Mutating an antibody Fv against the prolyl isomerase FPR2

The starting design is an antibody Fv that rests its CDR-H2 loop in a hydrophobic pocket of the peptidyl-prolyl cis-trans isomerase FPR2. All structures and outcomes here are computed predictions, with no experimental check.

Target: MMFNIYLFVTFFSTILAGSLSDLEIGIIKRIPVEDCLIKAMPGDKVKVHYTGSLLESGTVFDSSYSRGSPIAFELGVGRVIKGWDQGVAGMCVGEKRKLQIPSSLAYGERGVPGVIPPSADLVFDVELVDVKSAA

Starting design: VH: QVQLVQSGAEVKKPGASVKVSCKAFGYIFAYYAIHWVRQAPGQGLEWVGWIGHLMGKTNYAQKFQGRVTMTRDTSISTAYMELSRLRSDDTAVYYCAREQPKGHSIGIWGQGTMVTVSS VL: DIQMTQSPSSVSASVGDRVTIACRASESIDDNLNWYQQRPGKAPQLLIYAATNLESGVPSRFSGSGSGTDFTLTINSLQPEDFATYYCQQYDWDPYTFGGGTKLEIK

Predicted complex (target, then binder):
Amino acid sequence: MMFNIYLFVTFFSTILAGSLSDLEIGIIKRIPVEDCLIKAMPGDKVKVHYTGSLLESGTVFDSSYSRGSPIAFELGVGRVIKGWDQGVAGMCVGEKRKLQIPSSLAYGERGVPGVIPPSADLVFDVELVDVKSAA
Amino acid sequence: QVQLVQSGAEVKKPGASVKVSCKAFGYIFAYYAIHWVRQAPGQGLEWVGWIGHLMGKTNYAQKFQGRVTMTRDTSISTAYMELSRLRSDDTAVYYCAREQPKGHSIGIWGQGTMVTVSS
Amino acid sequence: DIQMTQSPSSVSASVGDRVTIACRASESIDDNLNWYQQRPGKAPQLLIYAATNLESGVPSRFSGSGSGTDFTLTINSLQPEDFATYYCQQYDWDPYTFGGGTKLEIK
């Protein structure tokens, strides 16, 4: 994890709350093509580890690692926020991504009282743990 | 102390809908999913679905897809389950239950709400 | 969906007995298994999570074992209040299915 410190330091750019217009996907850990035996596709069931934070403040609001178990869900059918359905699709098992999600693809103007402010843009570090293919 | 309190018993005719409420106390409601589980008289437990996982919105067992709607109002720490087009085999006690702090297993249960569907 | 098969469906035993209840998953669920107790007329209560971990406040006469597909709940020195139905449940993949239950009757 020491290598990710450089990546965080290089994010000195101005990040404005509620200013993201689109989902932004970064690759934290790439899986070589020869090791990508299974990709997450819409319709698959997936297990995802995550750490979620507010873009503006950096405040962590949830983590599957703290819960001790990844979240399992059917991808691409609205079981999760839109930013996840879009940002997890195409991941290889073992891949890690940074998803920067505008509020319109998350909890919108309403937010989640006590947890997510209105119109908050979110950051998720996600890891695809497993895929159960729809076959 | 963590507690879930459900709405009272309901008697419905076939074809109607029912909406059961589940009010949570003693924890940050938005952090934990609420599961709905039902039990027909003399039968076992059947998972209906969950709502309110922070990243996830809802997840329903296939058997109920298209007839169940789970909602929540985090400002009053209350979850709801609505089941439409009721049939006699929907007669059951409906439980809400909070997931455990660790994992997605179910730990704290409401007292149950009896829903009776009869003509 | 992952099917959970419990056996036996019922068992009669005396106070002080050791009782074992089996639960089998149709595919590996690692240790993602809960055990619940449901006394007559009451809501279920969590006994064991992650196959082997005793929930806070549960008497130490209860224990869980197993991983993968085969799991066991054991009650040492059965007490009158243990007269109940016991359910296993997997939480590895949705839908989070339950076993059919094992009714424990005291002779």

Binder residues carry H: for the heavy chain or L: for the light chain, and unprefixed residues are the target's. Numbering is sequential along each chain.

H:Leu54 and H:Met55 occupy the pocket. Around it, H:Tyr31, H:Glu99 and H:Gly103 engage Arg67, while H:Lys57 and H:Asn59 hydrogen-bond to Arg79. L:Trp93 lies on the target's strands, where L:Glu27, L:Asp92 and L:Asp94 form salt bridges with Lys132, Lys47 and Lys45, respectively. Each step mutates the incumbent, meaning the best design so far.

1. H:L54V + H:M55P. The leucine touches Phe61, Asp62, Val112 and Val115, while the methionine meets Tyr50, Trp84 and Phe124 and shares a backbone hydrogen bond with Ile81. Predicted binding is far weaker, so the starting design stays. The variant has no reliable placement on the target. Two shorter side chains plausibly underfill the pocket.

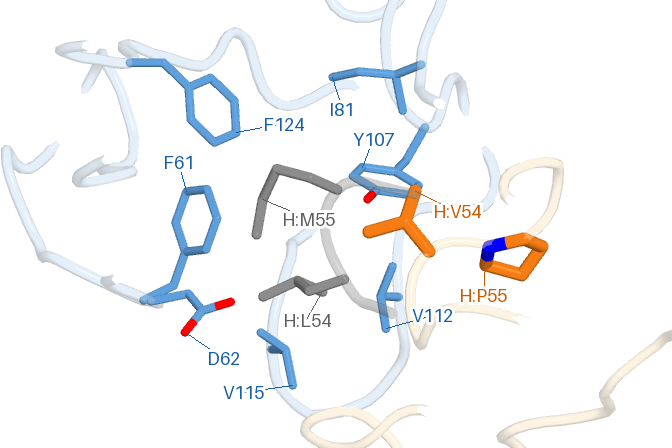
H:L54V + H:M55P overlaid on the earlier pose near Phe61, Ile81 and Tyr107, with old side chains gray, new ones orange and target residues blue. Dashes in these pictures mark polar contacts in a single prediction; the text counts only contacts that most of the models share.

2. H:M55F + H:K57V. The methionine sits among the pocket's aromatics, and the lysine's backbone bonds to that of Arg79. This pair is superior by the score and becomes the incumbent. H:Phe55 contacts Val80, Ile81, Trp84, Tyr107 and Phe124, and H:Val57 leans on Arg79 and Val80. H:Leu54 shifts from Phe61 and Asp62 to Tyr50, while H:His53 gains hydrogen bonds to Asp62 and Arg67. Better pocket filling and the removal of a positive charge beside Arg79 could both contribute.

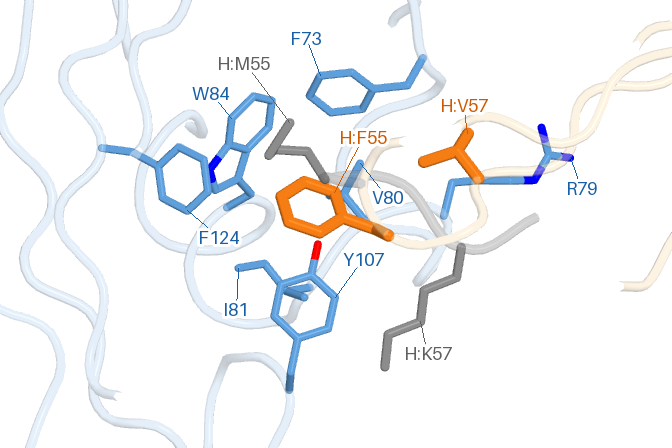
H:M55F + H:K57V with Arg79, Val80, Trp84 and Tyr107.

3. H:L54I + H:G103Y. The leucine now lies against Tyr50, Ile71, Trp84 and Phe124, and the glycine makes a backbone hydrogen bond with Arg67. The mutations are expected to hurt and are dropped. H:Tyr103 keeps that bond and touches Gly68, but H:Ile54 sits against Phe61, Tyr107, Val115 and Ile116, and H:His53 loses its bonds to Tyr50, Asp62 and Arg67. Isoleucine's branch near the backbone may seat the loop less well, though the tyrosine could share the blame.

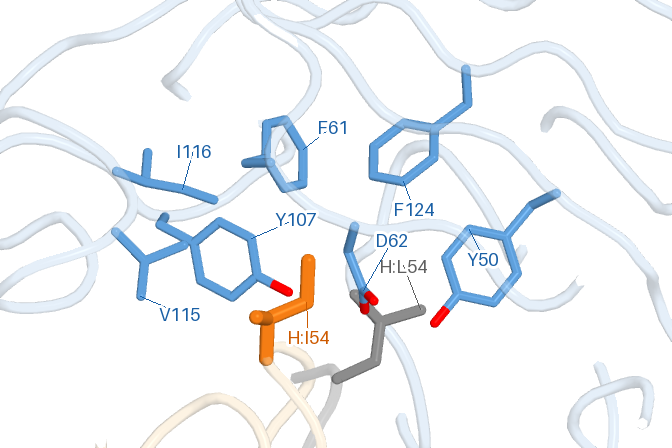
H:L54I with Tyr50, Phe61, Tyr107 and Val115.

4. L:W93S + L:P95V. The tryptophan spans Lys45 to Lys47 and Asp130 to Lys132, whereas the proline only grazes Lys45. The variant is far inferior by the score, and its position on the target becomes uncertain. Serine probably cannot replace the indole's broad surface, and losing proline may also reshape CDR-L3.

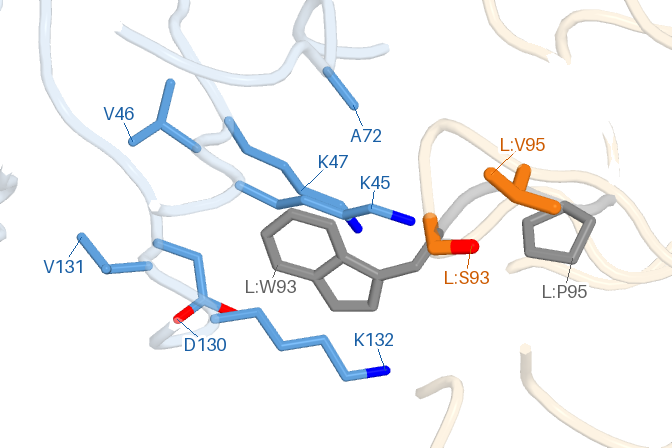
L:W93S + L:P95V overlaid on the earlier pose beside Lys45, Lys47 and Lys132.

5. H:T58K + H:N59W. Both original residues hydrogen-bond to Arg79, the threonine through its backbone. Predicted binding is much weaker, with no dependable arrangement of the complex. Added positive charge near an arginine, or a bulky ring replacing a small polar partner, could be responsible.

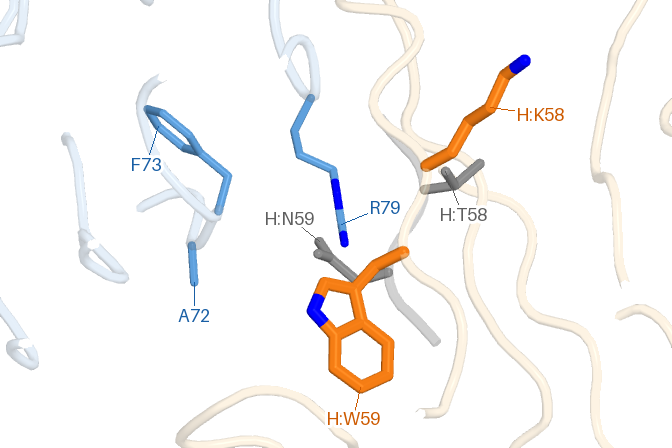
H:T58K + H:N59W with Ala72, Phe73 and Arg79.

6. H:L54R + H:F55W. The leucine and phenylalanine share the pocket, both touching Trp84 and Phe124. Replacing them this way is expected to hurt badly, and no clear binding mode emerges. Burying arginine's charge is likely costly, and tryptophan may be too large for the space.

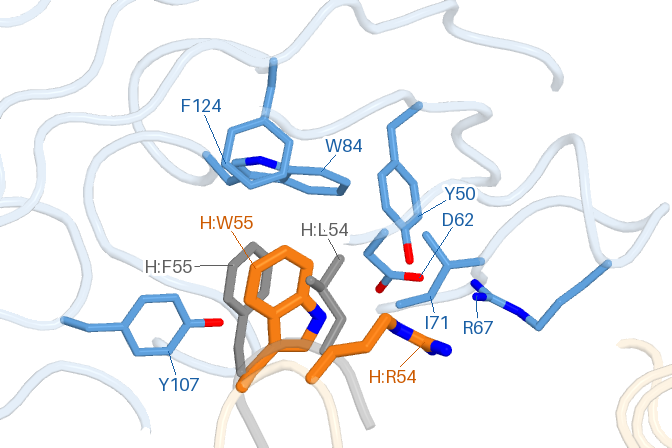
H:L54R + H:F55W with Tyr50, Trp84, Tyr107 and Phe124.

7. H:L54P + H:G103Y. The leucine contacts Tyr50, Ile71, Trp84 and Phe124, and the glycine bonds to Arg67's backbone. By the score, the result is inferior to the incumbent. H:Pro54 retains only Tyr50 from that set, adding a backbone bond to Tyr107. H:Tyr103 preserves its bond to Arg67, but H:Tyr31 and H:His53 lose theirs. Reduced pocket packing and a looser hold on Arg67 are plausible causes.

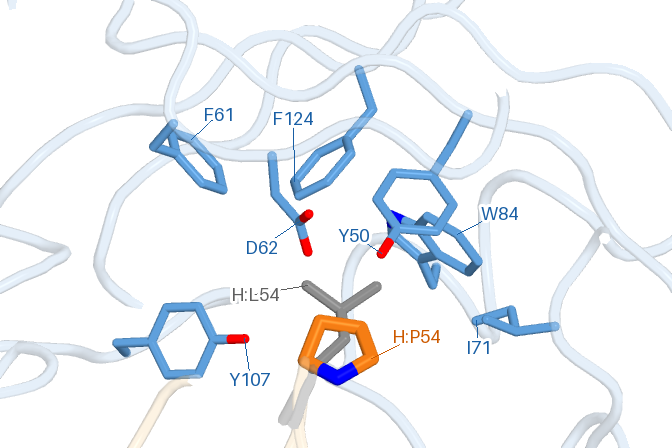
H:L54P with Tyr50, Ile71, Trp84 and Tyr107.

8. H:F55P + H:V57I. The phenylalanine reaches Val80, Ile81, Trp84, Tyr107 and Phe124, and the valine touches Arg79 and Val80. Predicted binding comes out weaker. H:Pro55 rests on Tyr107 and Val112, H:Ile57 meets Ile71 and Val80, and H:Leu54 loses Tyr50, Ile71 and Trp84. The loop appears to withdraw partly from the pocket, which may explain the loss.

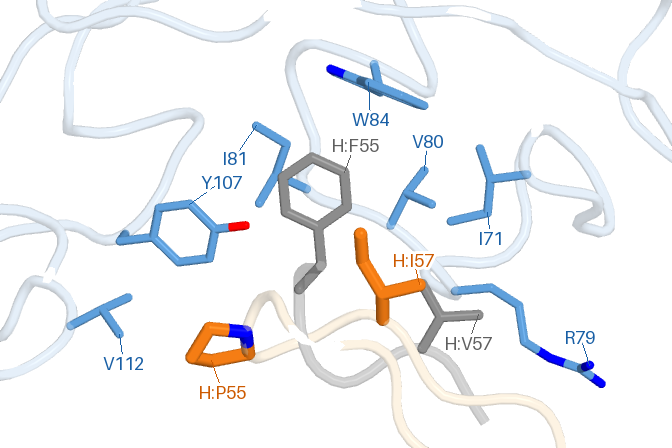
H:F55P + H:V57I with Ile71, Val80, Trp84 and Tyr107.

9. H:Y31Q + H:Y32I. H:Tyr31 touches Val115 and bonds to Arg67 through its backbone, while H:Tyr32 has no consistent partner on the target. This pair is expected to hurt. H:Gln31 bonds to the backbone of Phe61 instead, and H:Ile32 likewise makes no lasting contact. The new bond may not repay what is lost, although an indirect effect from H:Ile32 is also possible.

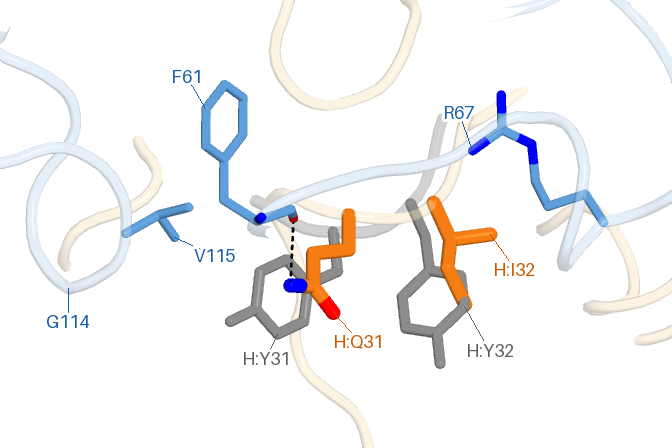
H:Y31Q + H:Y32I with Phe61, Arg67 and Val115.

10. H:P101W + H:G103V. The proline brushes Ser66 and Arg67, and the glycine holds Arg67's backbone. The score marks this variant as far inferior, and it cannot be placed with confidence. Extra bulk may crowd this edge of the site or change the shape of CDR-H3.

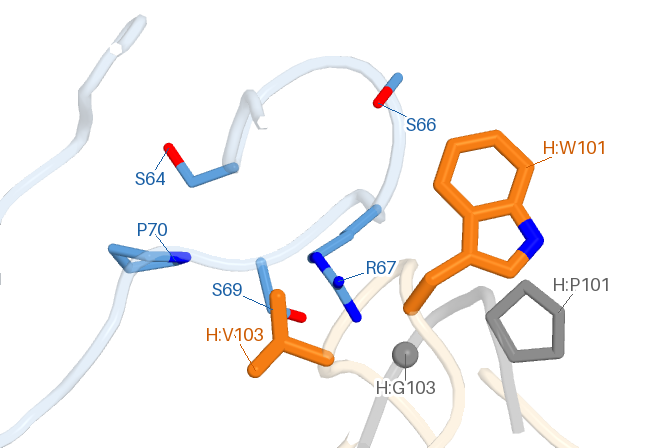
H:P101W + H:G103V overlaid on the earlier pose near Ser66, Arg67 and Pro70.

11. H:V57D + H:P101D. The valine rests against Arg79 and Val80, while the proline has only glancing contact with Ser66 and Arg67. Predicted binding is stronger, and both mutations join H:Phe55 in the new incumbent. H:Asp57 forms a salt bridge with Arg79, as does L:Asp94, and H:Asp101 forms one with Arg67. Charge pairing seems to outweigh the loss of H:Asn59's hydrogen bond and H:Phe55's contact with Phe124, though neither aspartate is tested alone.

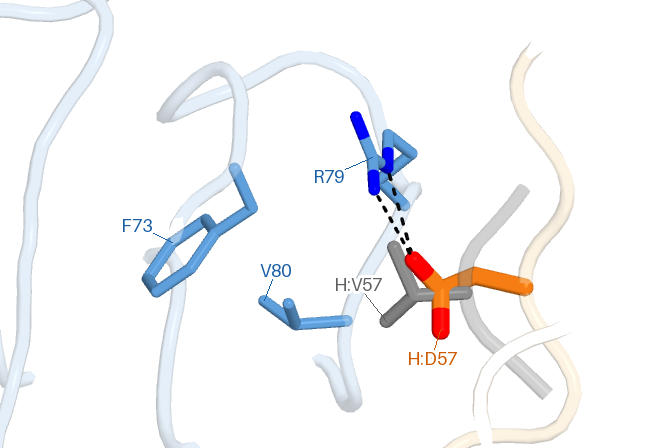
H:V57D with Phe73, Arg79 and Val80.

12. H:Y32R + H:G103L. The tyrosine now just reaches Arg67, whose backbone still bonds to the glycine. These mutations are expected to hurt and are not kept. H:Arg32 puts positive charge near Arg67, H:Leu103 trades the backbone bond for contact with Ser69, and H:Asp101 loses its salt bridge. Repulsion and lost bonds around Arg67 are the likely causes.

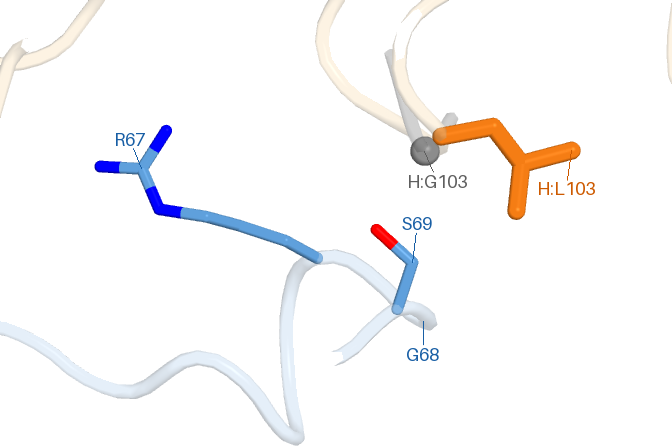
H:G103L with Arg67, Gly68 and Ser69.

13. H:G52M + H:T58I. The glycine has no stable target contact, and the threonine only skims Arg79. Here predicted binding is far weaker. H:Met52 gains Ile71 and the backbone of H:Ile58 bonds to Arg79, but H:Leu54 exchanges Tyr50 and Trp84 for Phe61 and Val115, and H:Tyr31 loses its bond to Arg67. The larger flanking residues may push the loop tip out of position.

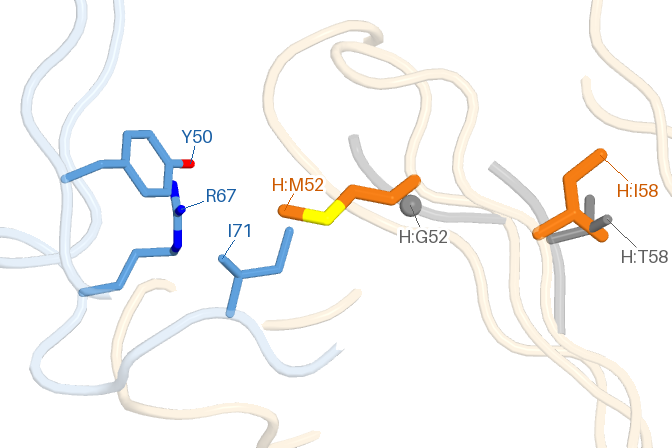
H:G52M + H:T58I with Tyr50, Arg67 and Ile71.

14. H:F55P + H:T58I. The phenylalanine lies against Val80, Ile81, Trp84 and Tyr107, with the threonine at the fringe of Arg79. This variant is far inferior by the score, so the incumbent stands. H:Ile58 still hardly meets Arg79, yet H:Pro55 contacts much of the pocket and makes backbone bonds to Ile81 and Tyr107. H:Leu54 again loses its packing against Tyr50 and Trp84, which may matter, but the contacts do not fully explain so large a drop.

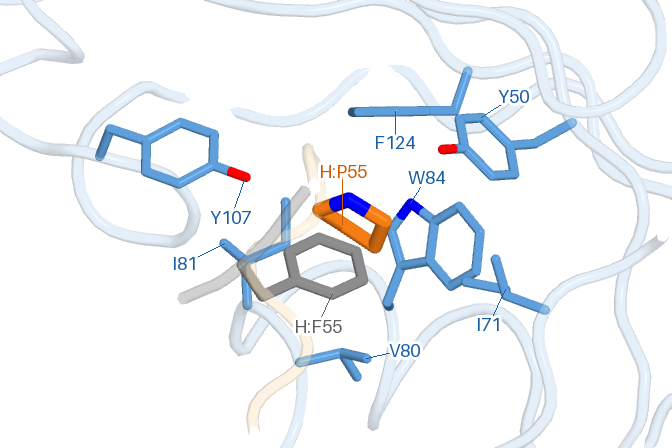
H:F55P with Tyr50, Ile81, Trp84 and Phe124.

The best design overall comes from step 11 and differs from the start by H:M55F + H:K57D + H:P101D. Its predicted binding is far stronger than the starting design's, with moderate confidence in the modelled interface.

Final design: VH: QVQLVQSGAEVKKPGASVKVSCKAFGYIFAYYAIHWVRQAPGQGLEWVGWIGHLFGDTNYAQKFQGRVTMTRDTSISTAYMELSRLRSDDTAVYYCAREQDKGHSIGIWGQGTMVTVSS VL: DIQMTQSPSSVSASVGDRVTIACRASESIDDNLNWYQQRPGKAPQLLIYAATNLESGVPSRFSGSGSGTDFTLTINSLQPEDFATYYCQQYDWDPYTFGGGTKLEIK

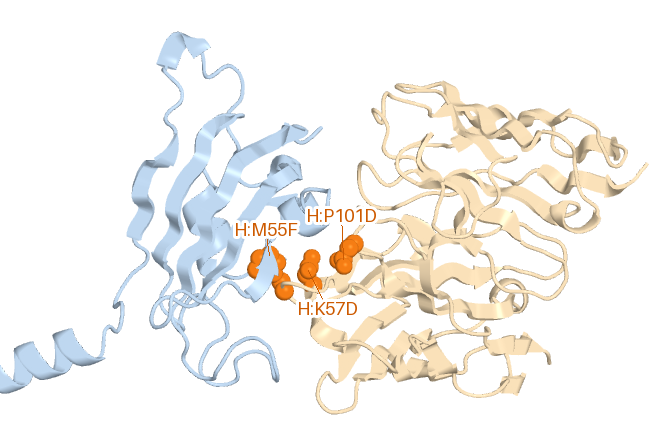
The final complex, with the target pale blue, the binder pale orange and side chains that differ from the start as orange spheres.

The predictions favor a hydrophobic CDR-H2 tip, with H:Leu54 against Tyr50, Trp84 and Phe124, and H:Phe55 against Val80, Ile81, Trp84 and Tyr107. Beside it, they favor hydrogen bonding from H:His53 and acidic partners for the target's arginines, H:Asp57 for Arg79 and H:Asp101 for Arg67. They also favor keeping the aromatic H:Tyr31 on Val115, and L:Trp93 with its acidic neighbors on the lysine-bearing strands.

Because all mutations come in pairs, the cautions are inferences. The predictions argue against proline or charge at the loop tip, added positive charge near either arginine, and bulky replacements for H:Gly52, H:Thr58, H:Asn59 or H:Gly103. They also suggest that new local contacts are a poor trade when H:Leu54 is pulled away from Trp84.